Side-chain changes in a minibinder against a Microbulbifer YdhG-like protein

The surface this minibinder covered was a set of strands and neighbouring loops on a YdhG-like domain-containing protein from Microbulbifer, where aromatic side chains lay alongside lysines and exposed backbone. The binder, 71 residues long, met it mainly through its fourth helix. All structures and outcomes below came from computational prediction, and none was measured.

The target sequence, possibly one domain of the full protein: MDTSSQSIPTSIPSLLADYLSPLSPQRSERLHKLHNLVTANYPDANLSLKYKMPTYEQGAGWVALASQKQYVSVYTCERAHIQPYLDKHPKTKCGTGCLNFRDNDDIVFEDLKPVLASAFSKK

The starting binder: NILEYLASKNPKFGELAKKYENEFEKAKTKKEYEKVAEKAAAKAKNDPDRTEFKVYSYDYYEKYLKEKLAQ

A model of the two together, with the target as the first chain:
Amino acid sequence: MDTSSQSIPTSIPSLLADYLSPLSPQRSERLHKLHNLVTANYPDANLSLKYKMPTYEQGAGWVALASQKQYVSVYTCERAHIQPYLDKHPKTKCGTGCLNFRDNDDIVFEDLKPVLASAFSKK
Amino acid sequence: NILEYLASKNPKFGELAKKYENEFEKAKTKKEYEKVAEKAAAKAKNDPDRTEFKVYSYDYYEKYLKEKLAQ
């Protein structure tokens, strides 16, 4: 029996609200927009504070969002997931499998869609 | 094993984890595993590496160890 028709509030879950509350308005807005991007495209992904940051899981795939000292980060489990964004935006700061957006960096949300698709297609 | 998993993400993570191989193998609970992961991560060269090392260590736990280790 599918319970997806049950009325569950998804506009801003309380655990995300708690994560965002101590952040600057800019950081909160950026993370809220990233959250909306994930949930709009993957509404069945489960949100938790796994890894001590907002983490979205669907099957074996996951993406995590965080406010770090110098940037807002999008984490994935491997380099290949973020490469489509880096190909279009080569000056973007990054780690091994994460994108790091400084406060003055633009986030091109449309170009994150292939990143999410790759991360959530993980077997 | 965790060393192979971390090395597959980046060889430097495998090298870092290797220094704590015995401690990882001896962890019997989630809390002990997380403590080893945090201790190893603290030896990373910079903040991004520390955070990613922990994230990938926890990912390995969730995939392969959660059923075997006590909470």

Each variant was made from the running best and compared with it. All mutations were in the binder.

Variant 1. P48K replaced a proline in the fourth helix that rested against the target's Y71. The modelled interaction got weaker. The model could not place this variant with any certainty, so the lysine's contacts were unknown. A compact, rigid proline may have suited the tyrosine ring better than a long, charged side chain did.

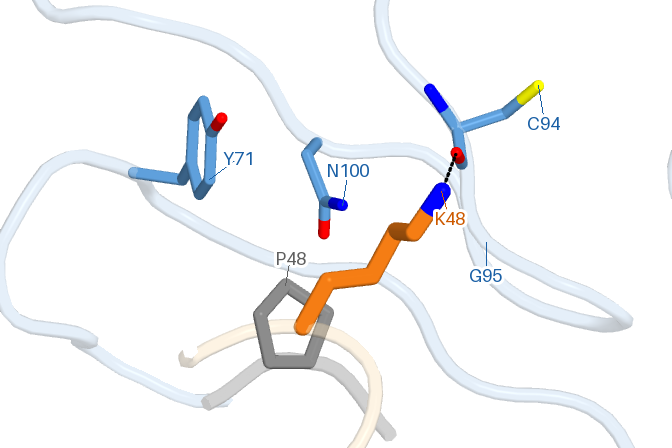
P48K near target Y71, G95 and N100, with the old side chain in gray, the new one in orange and target residues in blue. Dashes in these pictures mark polar contacts in a single prediction; the description keeps to bonds found in a majority of the models.

Variant 2. V55I added a carbon to a valine in the fourth helix that lay against target Y51 and W62. This was a much better predicted binder and became the running best. The isoleucine kept those partners and also reached target M53 and Y75, while the binder's F13 came into contact with target T96. The likely explanation was that valine had left room in this hydrophobic cluster, which isoleucine filled without bringing in a polar group.

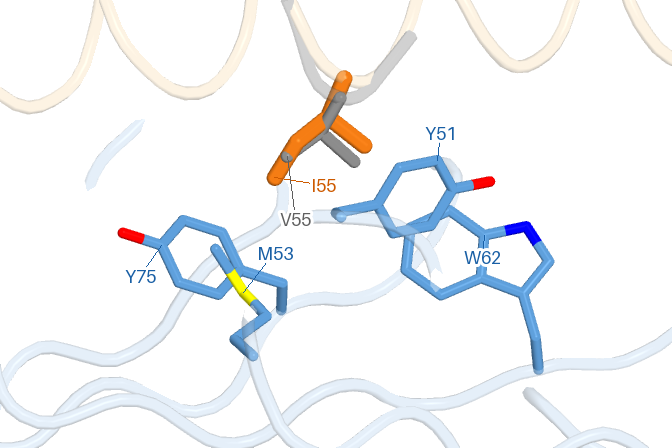
V55I among target Y51, M53, W62 and Y75.

Variant 3. E52L swapped a glutamate in the fourth helix for leucine. The glutamate had nestled against target Y75, G95, T96 and C98 and hydrogen-bonded to the backbone of T96, G97 and C98. The variant came out far behind in the prediction. Leucine touched the same residues but made none of the hydrogen bonds, and binder F13 lost target T96. A carboxylate can accept bonds from several backbone NH groups at once, so leucine probably covered this loop while leaving its polar groups unpaired.

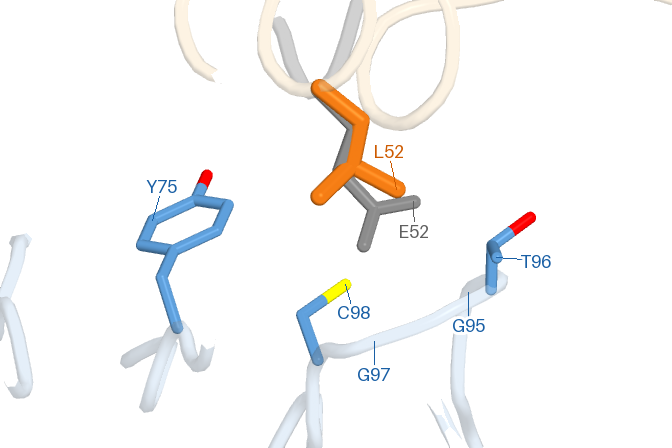
E52L beside target Y75 and the stretch from G95 to C98.

Variant 4. E52R reversed the charge of the same glutamate, the partner of the target's T96–C98 backbone. By the model, the result was much less likely to bind. No reliable bound arrangement emerged. Arginine is longer and donates hydrogen bonds, which plausibly made it a bad match for a loop that had been engaging an acceptor.

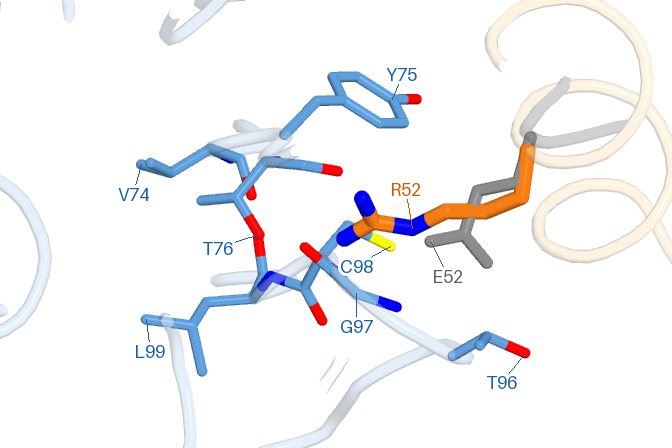
E52R, laid onto the earlier design's pose, near target Y75, T76 and T96 to C98.

Variant 5. E52Y put an aromatic ring in place of that loop-binding glutamate. It was a poorer predicted binder. The tyrosine contacted target Y75, G97 and C98 and hydrogen-bonded to the backbone of T76, G97 and C98, but the binder shifted. Its E34 formed a salt bridge with target K52, and its P48 and D49 met target G95. Meanwhile, binder K9 lost its bond to target C77, and binder N10 and F13 lost their links to target T96. Keeping some backbone bonding may explain why tyrosine cost less than leucine or arginine, though its bulk seemed to displace other contacts.

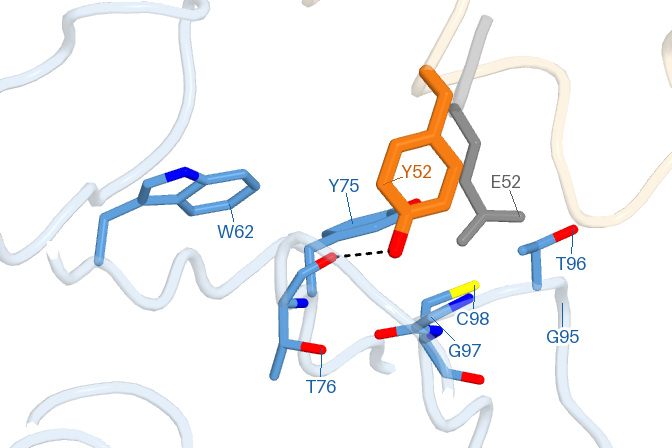
E52Y with target W62, Y75, T76 and G95 to C98.

Variant 6. D49P changed an aspartate in the fourth helix that only grazed target T96. The variant fell behind in the prediction. Proline found no lasting partner on the target, and binder F13 came away from target T96. With so little direct contact at stake, proline's constraint on the helix backbone was a possible cause.

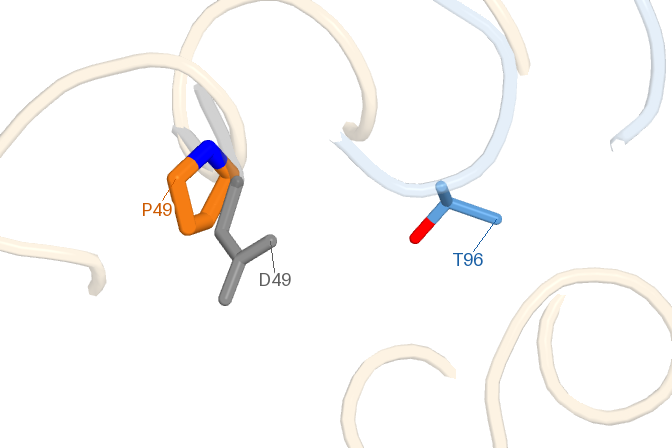
D49P near target T96.

Variant 7. Y58F removed the hydroxyl from a tyrosine in the fourth helix that leaned on target Y51. The modelled interaction got stronger, and Y58F joined V55I in the running best. Phenylalanine kept the same partner, so the contacts did not explain the gain. Perhaps the ring did the useful work, while the hydroxyl had been costly to shield from water.

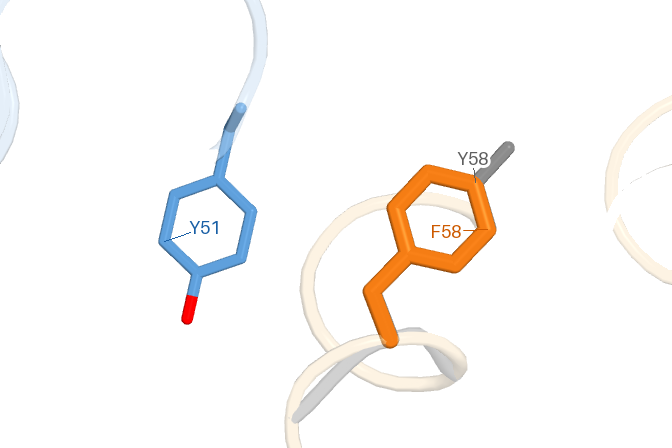
Y58F against target Y51.

Variant 8. E52L was tried again, now alongside Y58F, with the glutamate still bonded to the target's T96–C98 backbone beforehand. Once more it was a far poorer predicted binder. This time the model did not settle on a trustworthy placement at all. The improvement at binder position 58 apparently could not make up for losing the carboxylate.

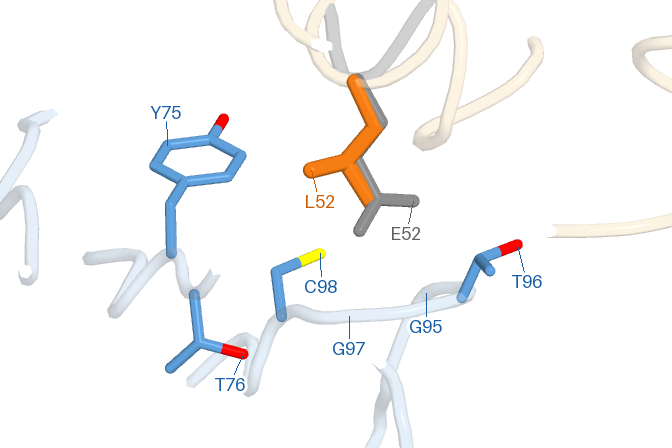
E52L in the later design, near target Y75, T76 and G95 to C98.

Variant 9. N46G removed the side chain of a binder loop asparagine that had no regular contact with the target. The prediction stayed about level, and the mutation was not carried forward. Glycine also stayed clear of the target, although binder P48 now touched target G95. The asparagine seemed to contribute little to the interface.

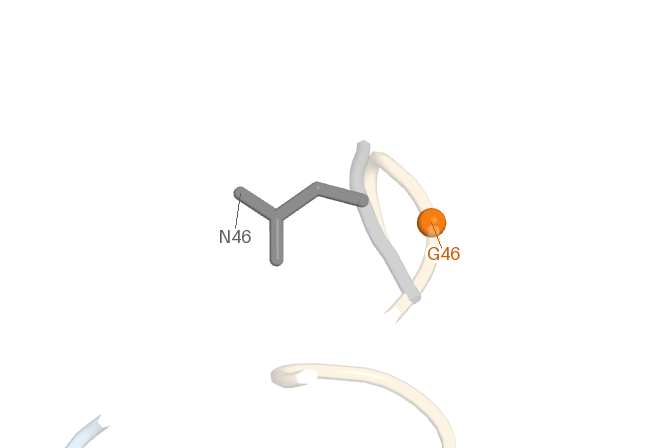
N46G, with no target residue close enough to be drawn.

Variant 10. E62K reversed the charge of a glutamate in the fourth helix that lay against target K50. The modelled interaction became much weaker. The new lysine formed a salt bridge with target E57, and binder Y56 gained a hydrogen bond to the target's G97 backbone. However, the lysine also sat close to the positive charge of target K50, and that repulsion probably outweighed the additions.

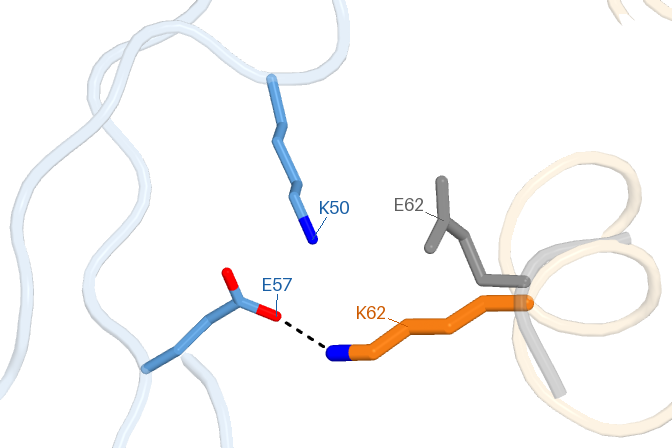
E62K with target K50 and E57.

Variant 11. E62S replaced the same glutamate beside target K50 with a small, neutral serine. By the model, it was about as likely to bind as the running best, which kept its glutamate. Serine made no consistent target contact. Read with E62K, this suggested that the acid was dispensable in this design and that the lysine's harm came from the positive side chain it introduced.

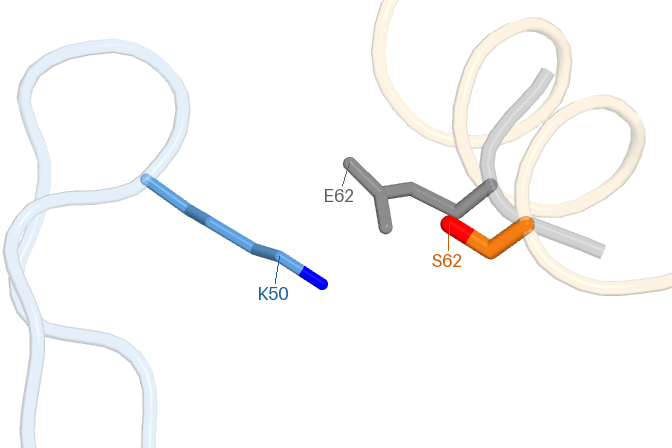
E62S near target K50.

Variant 12. K12L changed a lysine in the second helix that brushed target T96. It came out behind in the prediction. Leucine had no steady hold on the target, and the adjacent binder F13 lost target T96. The mutation may have nudged this helix, but the contacts gave no firm reason.

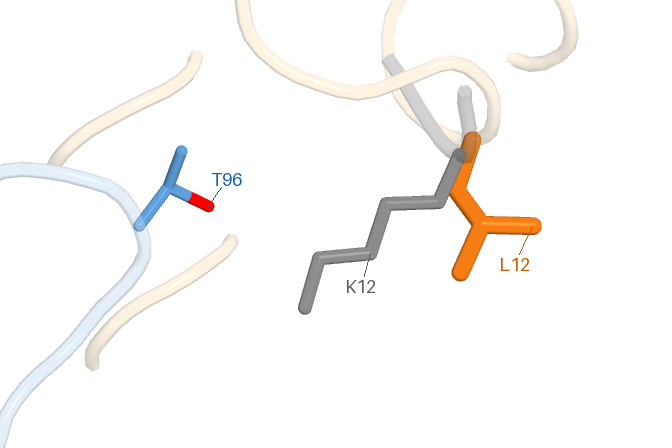
K12L near target T96.

Variant 13. E52I put a beta-branched hydrophobic residue in place of the glutamate that contacted target Y75 and the G95–C98 stretch. The variant was far less likely to bind, by the model. Isoleucine touched only target Y75, with no backbone hydrogen bonds. As with leucine, a hydrocarbon side chain seemed unable to satisfy this polar site.

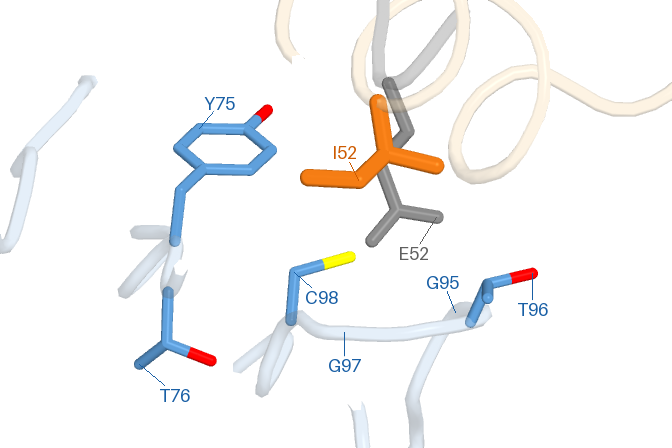
E52I beside target Y75, T76 and G95 to C98.

Variant 14. T51W greatly enlarged a threonine in the fourth helix that sat against target Y75. The modelled interaction weakened sharply. Tryptophan contacted target Q68 instead, and binder F13 lost target T96. The indole was probably too large for the space beside target Y75.

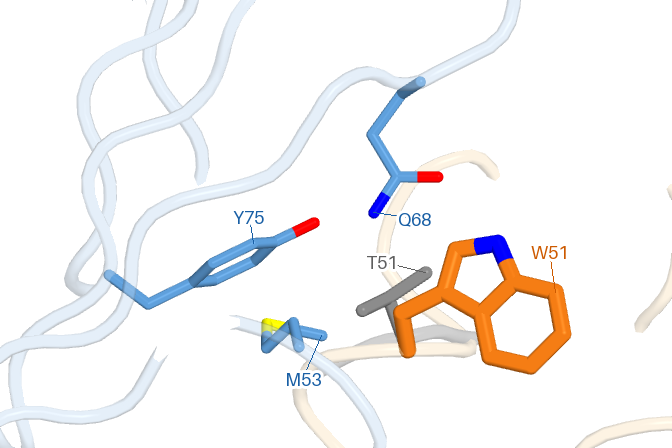
T51W with target M53, Q68 and Y75.

Variant 15. A37M lengthened an alanine in the third helix that had no persistent target contact. This variant came out ahead in the prediction and became the running best, keeping V55I and Y58F. Methionine did not engage the target either, but binder F58 gained contact with target K50, and binder E62 formed a salt bridge with that lysine. The effect was presumably indirect, perhaps through internal packing that adjusted the fourth helix.

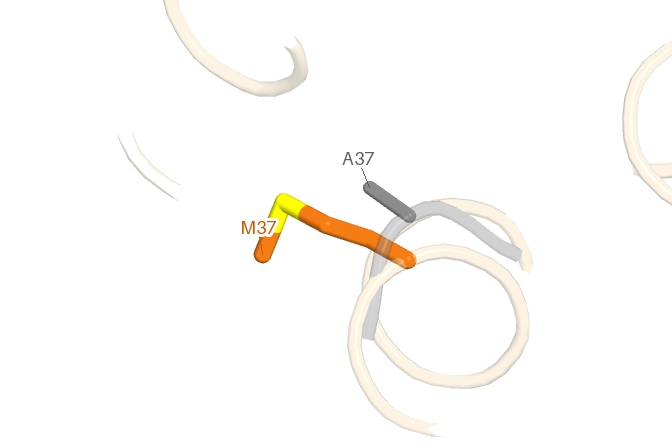
A37M, with no target residue near enough to be drawn.

Variant 16. Y56T shortened a tyrosine in the fourth helix that hydrogen-bonded to the target's T76 backbone and rested on its C77. The result was a much poorer predicted binder. Threonine kept no stable target contact. Binder K9 lost its bond to target C77, and binder N10 and F13 stopped pressing against target T96, although binder P48 met target G95 and binder D59 met target Y51. Threonine has a hydroxyl too, but it likely lacked the reach and ring surface this site needed.

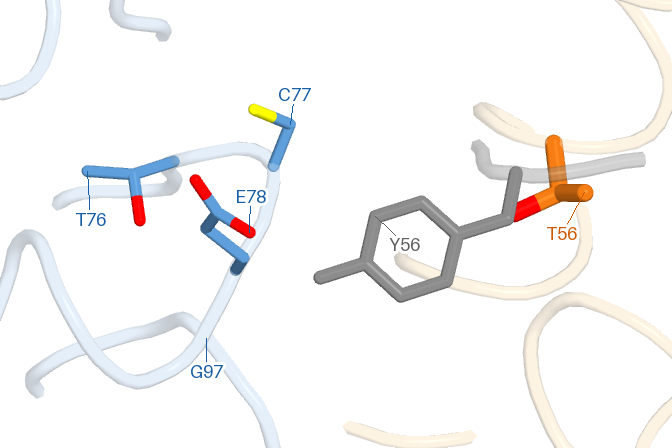
Y56T near target T76, C77, E78 and G97.

Variant 17. K9Q neutralised a lysine in the first helix that hydrogen-bonded to the target's C77 backbone while sitting near the like charge of target K122. It finished well behind in the prediction, by a large margin. Glutamine only skimmed target C77, E78 and T96, while binder D59 gained contact with target Y51. The backbone bond appeared to be worth more than any relief from charge repulsion.

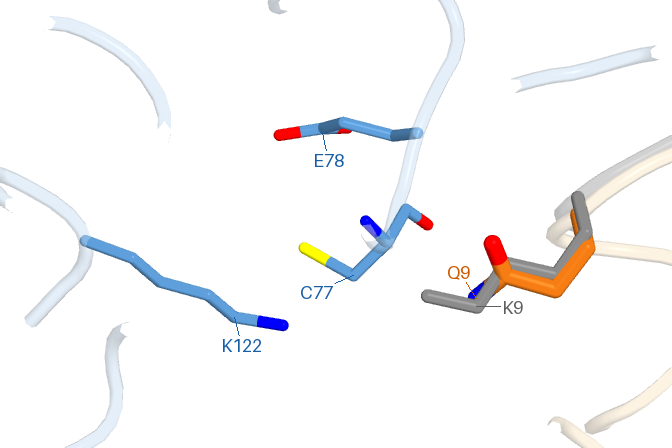
K9Q with target C77, E78 and K122.

Variant 18. F58L replaced the phenylalanine lying against target K50 and Y51 with a smaller aliphatic side chain. By the model, this variant was much less likely to bind. Leucine retained only target Y51, and binder E62 lost its salt bridge to target K50. Since tyrosine had also fared worse than phenylalanine, the site seemed to prefer a broad ring without a polar tip.

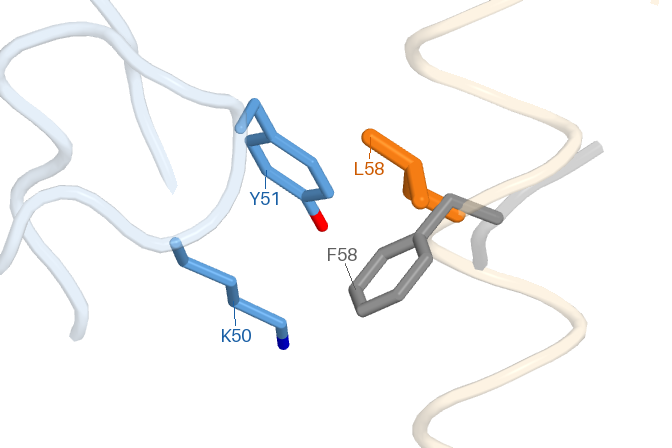
F58L beside target K50 and Y51.

The best design overall carried A37M+V55I+Y58F. It was a far better predicted binder than the start, and the model was confident of its interface.

Its sequence: NILEYLASKNPKFGELAKKYENEFEKAKTKKEYEKVMEKAAAKAKNDPDRTEFKIYSFDYYEKYLKEKLAQ

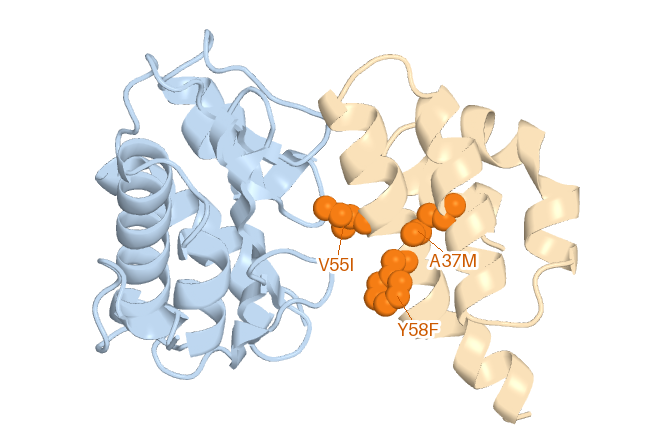
The whole final complex, with the target in pale blue, the binder in pale orange and side chains that differ from the start as orange spheres.

The predictions favored a binder that paired exposed target backbone with well-fitted hydrophobic contacts. Binder E52 supplied a carboxylate to the target's T96–C98 backbone, and every replacement tried did worse. Binder Y56 and K9 reached the backbone of target T76 and C77, respectively. On the hydrophobic side, the model preferred isoleucine at binder position 55, among target Y51, M53, W62 and Y75, and phenylalanine at 58, against target K50 and Y51. Methionine at binder position 37 helped from outside the interface.

The predictions also favored keeping the binder's compact T51 beside target Y75, along with its P48, D49 and K12. Several poorer variants lost the contact between binder F13 and target T96, though its own contribution was never isolated. By the model, the things to avoid were shortening the backbone-binding side chains, substituting hydrocarbon for the carboxylate at binder position 52, adding tryptophan's bulk at 51, and placing a positive charge at 62 next to target K50.